Researcher: The starting design is a 92-residue minibinder against an antitoxin from Pseudomonadota.

Target sequence: MESLSANEAKTHFGDLLLKVQREPVQINRNGKAVAVVLSVEDYLNLESLKMQYLKTRVEQAREEMAMGRTIDGNAFFDELLNGTFD

Starting design: SLSLKEAKRIFDNEYKDKLKKLFKENGASDEAIEFILKVILLYAQHVGSGKGVKEAKKAFRELREKLGDKENHNEFKAVFNAVIDDIKERAQ

The two are predicted to dock like this:
């Protein structure tokens, strides 16, 4: 990941916009990483990966149900109300 | 641990719209989705902060009453647990 100082990013903002089309750019301030700049495409890809993670968890639950590892809806709520909040 | 505001920010920014889409694709009404999101948010805030137990318990009792005794919601459980596992890790 390429990095720029905050002053470099400010001074060369047009160039920063071009660089992020190729890879993310870290922004440093006083030697400390404070931000990452992404293209819109990379941002949308990250959002899509999180959606896929949720979908994968649902598919795994469906496979467990098909294998007979279902839960009773009342058992799920009893577990939450009586123990999970602790 | 996370504050109630921080847990809400994580939920709103990273999960709310995705869960809305997921439940809508599975046939849930907009009213049901809004209630389900409220329940998940309240539990995420409880797990993240250790606070809000009364509010979270009340919301779960209301959800239980709306769903009745016969529903097995493996999809809801899987989505609920995915959010809660993430919040637990961030609260450490």
């Amino acid at each position: 990941m390429e990095s720029l100082s905050a002053n470099e990013a400010k001074t060369h903002f047009g160039d920063l916009l071009l660089k992020v089309q190729r890879e993310p750019v870290q922004i440093n301030r006083n030697g400390k990483a404070v931000a990452v700049v992404l293209s819109v495409e990379d941002y949308l890809n990250l959002e899509s990966l999180k959606m896929q993670y949720l979908k994968t968890r649902v598919e795994q639950a469906r496979e467990e149900m098909a294998m007979g590892r279902t839960i009773d809806g009342n058992a799920f709520f009893d577990e939450l109300l009586n123990g999970t909040f602790d | 641990s996370l504050s109630l505001k921080e847990a809400k920010r994580i939920f709103d920014n990273e999960y709310k719209d995705k869960l809305k889409k997921l439940f809508k694709e599975n046939g849930a009404s907009d009213e049901a989705i809004e209630f389900i999101l409220k329940v998940i948010l309240l539990y995420a805030q409880h797990v993240g902060s250790g606070k809000g137990v009364k509010e979270a318990k009340k919301a779960f009792r209301e959800l239980r009453e709306k769903l009745g005794d016969k529903e097995n919601h493996n999809e809801f459980k899987a989505v609920f647990n995915a959010v809660i596992d993430d919040i637990k890790e961030r609260a450490q």

How does it sit?

Modeller: Its four helices meet the target's mostly helical C-terminal half. Helix 1 lies against target Glu47 to Leu54, helices 2 and 3 cover the stretch from Phe77 to Phe85, and helix 4 reaches both regions. All structures and binding outcomes here are computed predictions, not laboratory measurements. Each variant is compared with the best design so far, the reference.

Researcher: What does V79L do?

Modeller: It outperforms the start in silico and becomes the reference. Binder Val79, on helix 4, only grazes target Val58, while leucine rests against both Leu54 and Val58. The longer side chain probably fills spare room on this hydrophobic face.

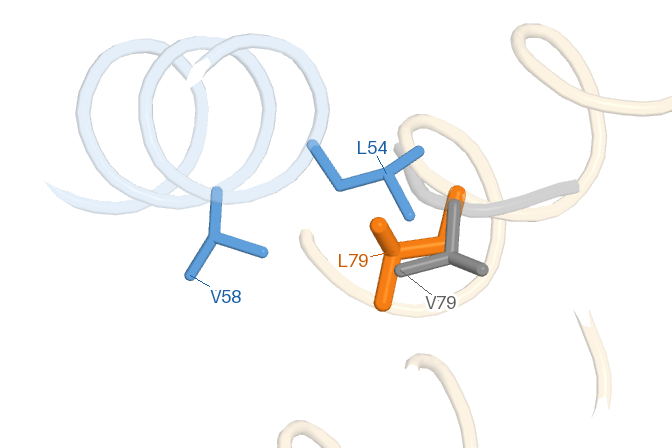
V79L, with the old side chain in gray, the new in orange, and target Leu54 and Val58 in blue. Here and below, any dashes link polar atoms that lie close in one sampled model; some don't hold up in repeat predictions, and the text doesn't count them.

Researcher: And K77E, on the same helix?

Modeller: It is predicted to be very harmful. Binder Lys77 lies against target Ile71 and Phe76, and with glutamate no reliable complex emerges. The shorter chain may cover them poorly while bringing a negative charge near target Glu79.

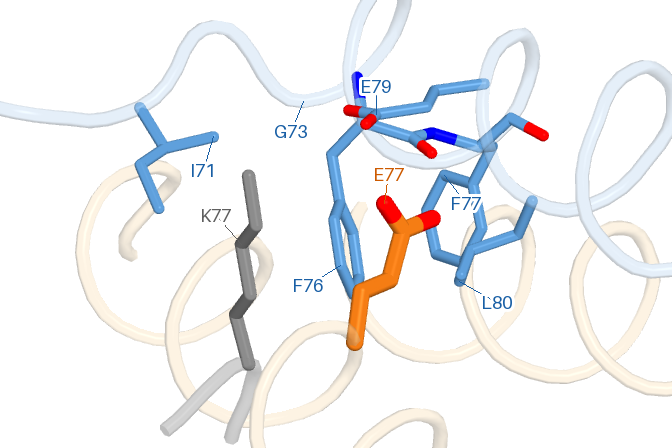
K77E laid onto the reference pose, near target Ile71, Phe76 and Glu79.

Researcher: How does Y15E fare?

Modeller: It underperforms badly in silico. On binder helix 1, Tyr15 contacts target Lys50 and Leu54, whereas the variant cannot be placed with confidence. Glutamate could in principle pair with that lysine, but apparently cannot replace the ring's broad surface.

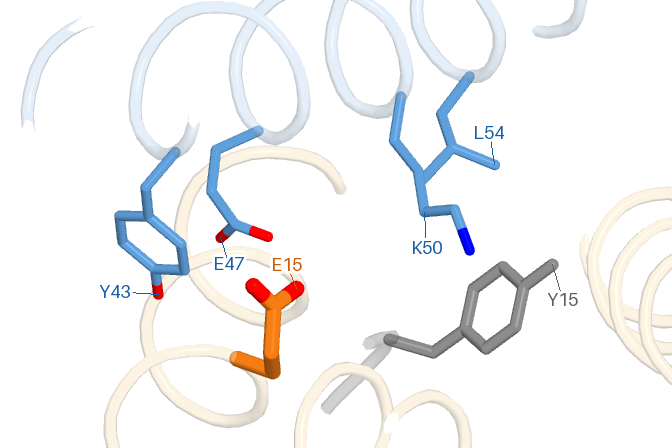
Y15E overlaid on the reference pose, with target Tyr43, Glu47, Lys50 and Leu54.

Researcher: What about A82R?

Modeller: This replacement is predicted to be severely harmful. Binder Ala82, on helix 4, nestles against target Tyr53 and Arg57. Arginine leaves the pose uncertain, plausibly because it crowds a tight spot and puts like charges together.

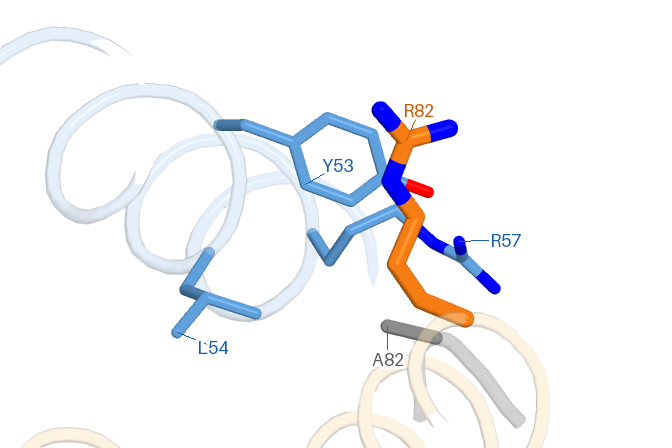
A82R set onto the reference pose beside target Tyr53, Leu54 and Arg57.

Researcher: What happens with K21F?

Modeller: It is predicted to be harmless, with no real gain, so binder Lys21 stays. Either side chain reaches from helix 1 to target Met51, suggesting that lysine's hydrocarbon stem serves as well as a ring.

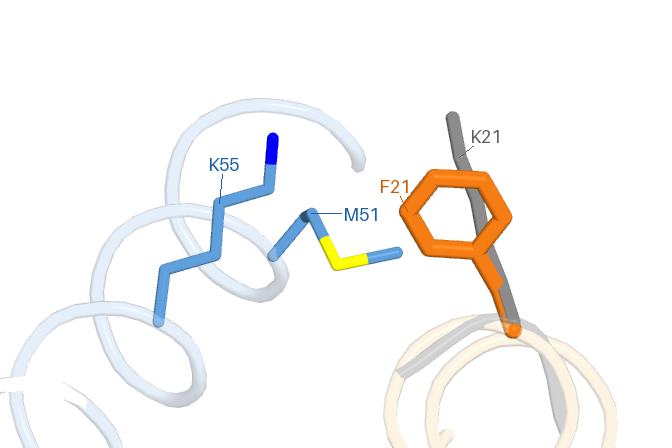
K21F with target Met51 and Lys55.

Researcher: And N26Y+R64L+R90Q?

Modeller: In silico it underperforms by a wide margin, with no dependable pose. In the reference, binder Asn26 hydrogen-bonds to target Arg62, binder Arg64 lies on target Phe77 and pairs with Asp78, and binder Arg90 sits near the similarly charged target Lys50. Lost contacts may outweigh any relief from repulsion, but the replacements cannot be judged separately.

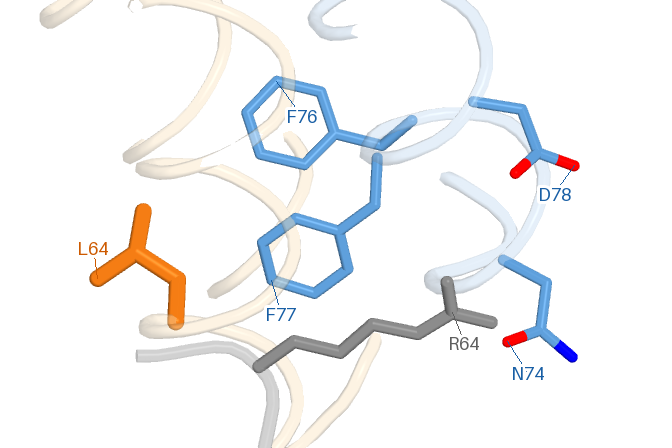
R64L laid onto the reference pose, with target Asn74, Phe76, Phe77 and Asp78.

Researcher: How about K77D?

Modeller: Aspartate is also predicted to be very harmful. No convincing pose forms once binder Lys77's contact with target Ile71 and Phe76 is given up. Both acids shorten the side chain and reverse its charge, so either change could be responsible.

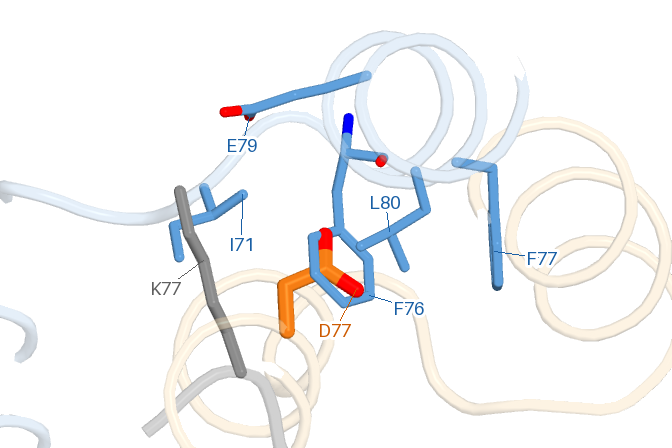
K77D overlaid on the reference pose, near target Ile71, Phe76 and Glu79.

Researcher: What does R64V do?

Modeller: It underperforms heavily in silico, and its placement is unresolved. Valine on binder helix 3 cannot make arginine's salt bridge to target Asp78 and probably covers less of Phe77. Its branching near the backbone also suits helices less well.

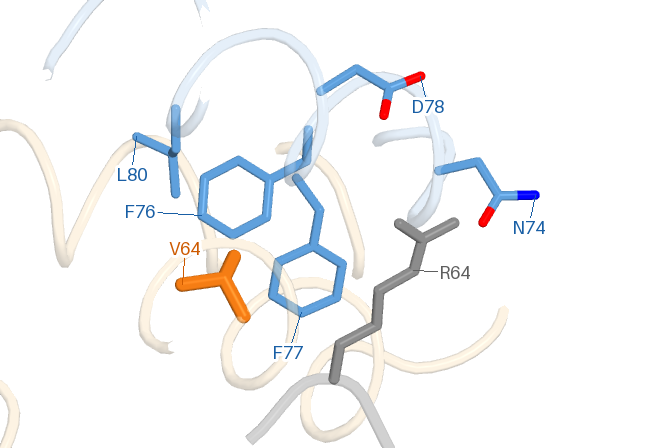
R64V set onto the reference pose, with target Asn74, Phe77 and Asp78.

Researcher: And K18S?

Modeller: Serine is predicted to be highly harmful. Binder Lys18, on helix 1, forms a salt bridge with target Glu47 while its stem runs along Lys50, Met51 and Leu54. Small, neutral serine seems able to do neither job, and the variant has no trustworthy pose.

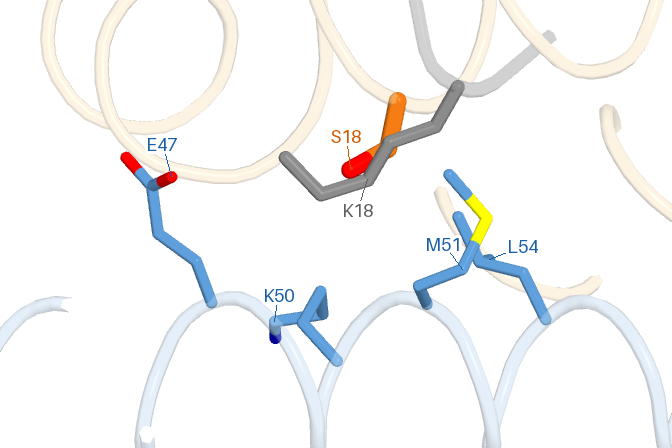
K18S with target Glu47, Lys50, Met51 and Leu54.

Researcher: How does N26S+V53K+N81L compare?

Modeller: It outperforms the reference in silico, and all three replacements are carried forward. Binder Ser26 keeps the hydrogen bond to target Arg62. On helix 3, binder Lys53 forms a salt bridge with target Asp86, where valine has no lasting contact. Binder Asn81, on helix 4, only brushes target Arg57, but leucine settles against Phe85. Binder Tyr43 and His46 also gain hydrogen bonds to target Asp86, and binder Phe80 meets target Phe85. A better-held target tail is the likely explanation, though no single replacement can take the credit.

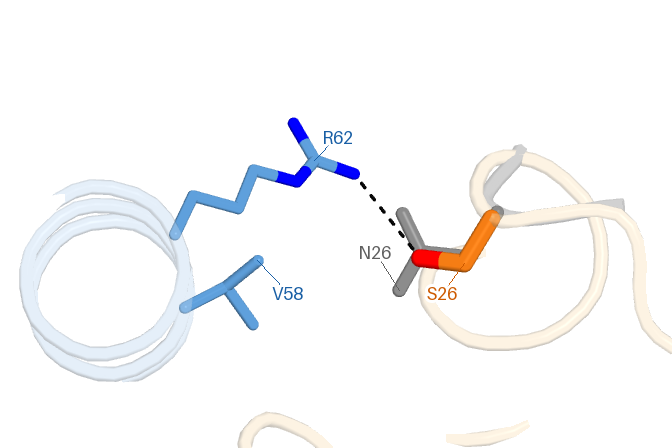
N26S with target Val58 and Arg62.

Researcher: What about K18E+D69K+N72L?

Modeller: The combination is predicted to be very harmful. Binder Glu18 loses lysine's salt bridge to target Glu47 and touches only Met51. In the binder's loop, Lys69 drops aspartate's hydrogen bond to target Asn74, and Leu72 drops asparagine's contact with target Met65. New packing from binder Leu67 and Glu71 apparently cannot compensate, and any of the replacements could contribute.

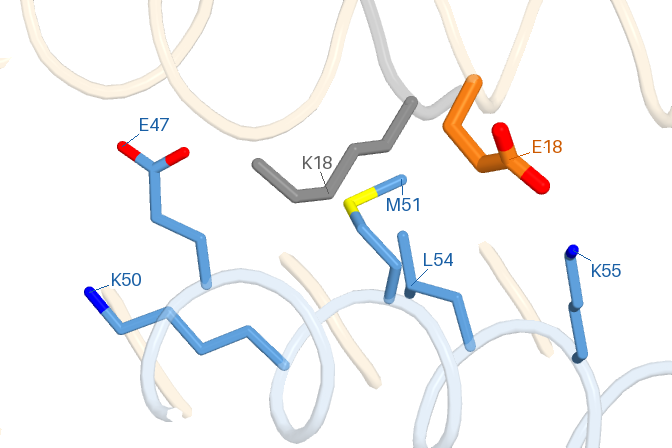
K18E with target Glu47, Lys50, Met51, Leu54 and Lys55.

Researcher: And G48A+G68L+E71I?

Modeller: It comes out about level in silico and is not kept. Binder position 48, on helix 2, makes no steady contact either way. In the loop, binder Leu68 newly reaches target Gly73 and Phe77, and binder Ile71 joins it on that ring. Meanwhile, binder Asn74 loses target Ala61 and binder Lys77 loses target Phe85, so gains and losses may cancel.

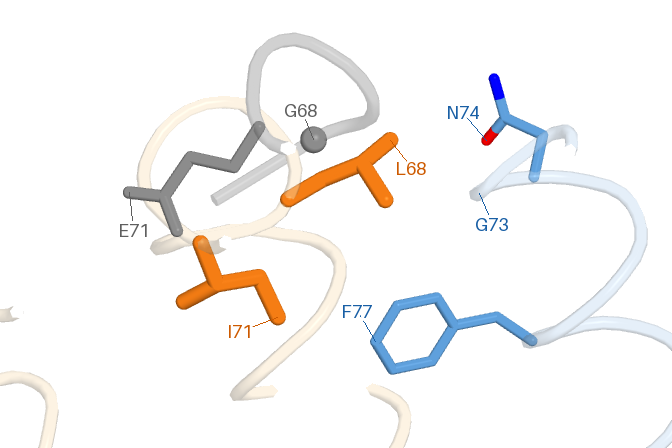
G68L+E71I with target Gly73, Asn74 and Phe77.

Researcher: What comes of K18P+L79M+A91L?

Modeller: It underperforms sharply in silico. Binder Pro18 lacks the salt bridge to target Glu47 and only skims Met51 and Leu54. Binder Met79 retains target Leu54 and Val58 and adds Arg57, while binder position 91 stays out of contact. Proline is the natural suspect, since it also disrupts helices, but this variant does not isolate it.

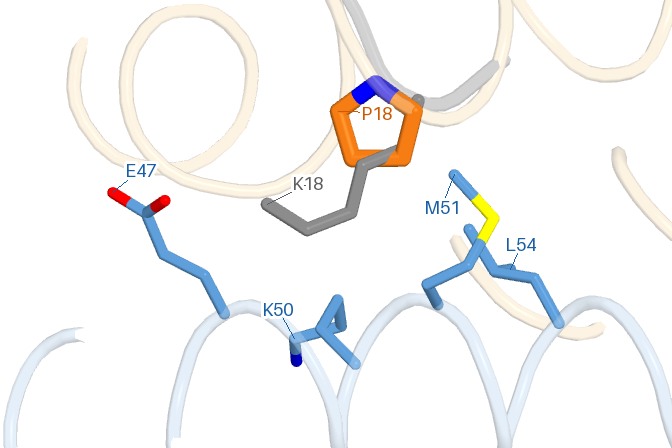
K18P with target Glu47, Lys50, Met51 and Leu54.

Researcher: How does K57W do?

Modeller: Tryptophan is predicted to be harmless but no better, so the reference stands. Like lysine, it reaches from binder helix 3 to target Leu81. Its larger surface finds no new partner, and an added hydrogen bond from binder Arg64 to target Asn74 brings no evident benefit.

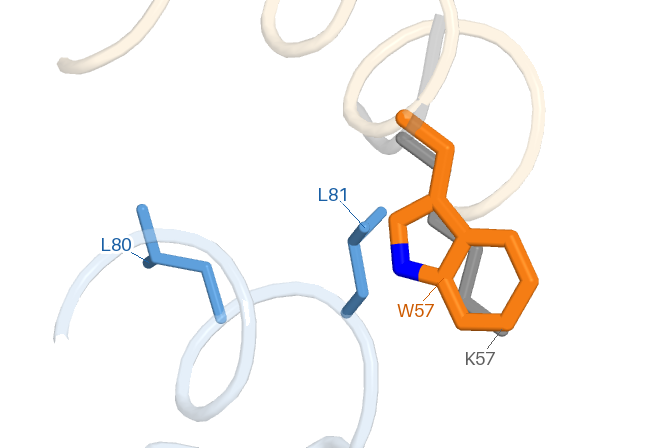
K57W with target Leu80 and Leu81.

Researcher: And K18E alone?

Modeller: Even alone, it is predicted to be very harmful. Binder Glu18 keeps target Met51 but loses Glu47, Lys50 and Leu54, which could account for the earlier combination's result. Repulsion from target Glu47 may contribute, but neutral serine also fares badly, pointing to the loss of lysine's reach and positive charge.

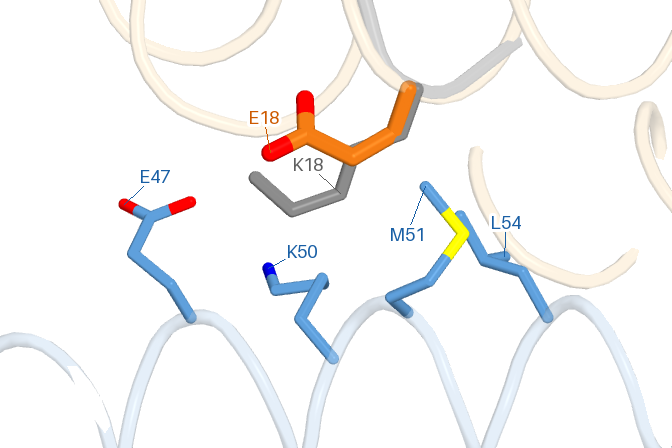
K18E beside target Glu47, Lys50, Met51 and Leu54.

Researcher: What does L22W do?

Modeller: In silico it greatly underperforms. Binder Leu22, on helix 1, fits among target Met51, Leu54 and Lys55, whereas tryptophan lies against Lys55 and Val58. Binder Lys21 also loses target Met51, and binder Ser26 its hydrogen bond to target Arg62. The bulky ring probably disturbs how the helix sits.

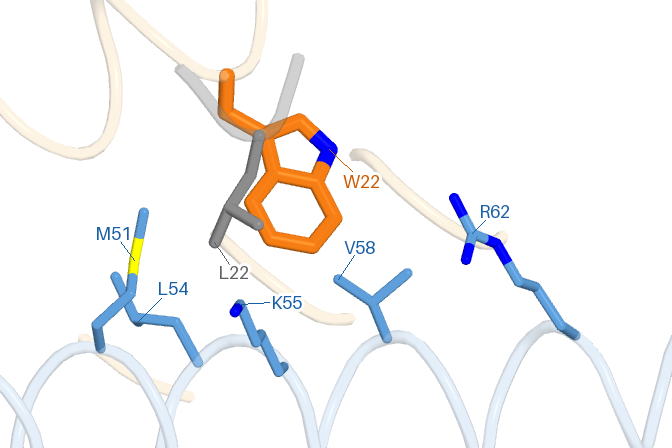
L22W with target Met51, Leu54, Lys55, Val58 and Arg62.

Researcher: How about Y15R?

Modeller: It is predicted to be strongly harmful. Without binder Tyr15 against target Lys50 and Leu54, the pose is again uncertain. Since both an acid and a base do poorly here, the missing ring is the likelier common cause.

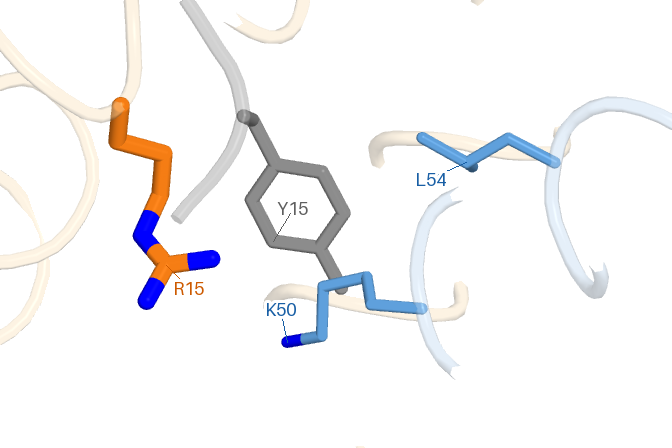
Y15R laid onto the reference pose, with target Lys50 and Leu54.

Researcher: And F60I?

Modeller: That replacement is predicted to be helpful and is kept. On binder helix 3, isoleucine touches target Phe77, Leu80 and Leu81 just as phenylalanine does, so its own contacts do not explain the gain. The smaller side chain may let neighbours settle closer: binder Tyr43 now meets target Leu80, binder Val47 meets target Asp86, and binder Arg64 hydrogen-bonds to target Asn74.

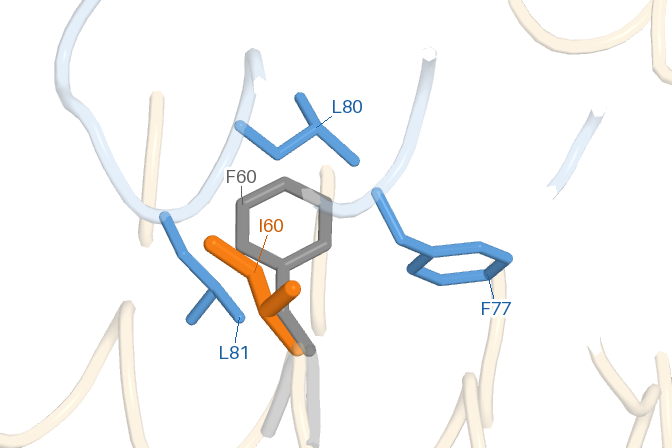
F60I with target Phe77, Leu80 and Leu81.

Researcher: Which design is best overall?

Modeller: The one carrying N26S+V53K+F60I+V79L+N81L, which far outperforms the start in silico and has a confidently predicted interface.

Its sequence: SLSLKEAKRIFDNEYKDKLKKLFKESGASDEAIEFILKVILLYAQHVGSGKGKKEAKKAIRELREKLGDKENHNEFKALFLAVIDDIKERAQ

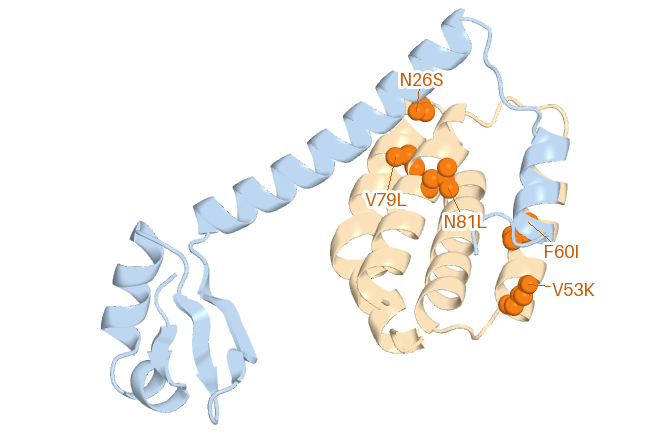
The whole final complex, with the target pale blue, the binder pale orange, and side chains that differ from the start as orange spheres.

Researcher: What does this target want from a binder?

Modeller: The predictions favor well-fitted hydrophobic packing with complementary charges at its edges. Along the target helix bearing Met51, Leu54 and Val58, they favor a binder with tyrosine's ring at 15, leucines at 22 and 79, a small residue at 82, and a long, positive Lys18 to pair with target Glu47.

Around target Phe76 to Leu81, they prefer isoleucine to phenylalanine at binder position 60. They also favor keeping binder Arg64 and Lys77, which lie against aromatic rings and, in the best design, pair with target Asp78 and Glu79 respectively. At the target's tail, binder Leu81 meets target Phe85 and binder Lys53 meets target Asp86, though these are supported only as a set with binder Ser26.

Extra hydrophobic bulk at binder positions 21 and 57, or in the loop combination at 68 and 71, brings no predicted gain. The predictions argue against acids at binder position 77, trading the ring at 15 for a charge, giving up Lys18 or Arg64, and placing tryptophan at 22 or arginine at 82.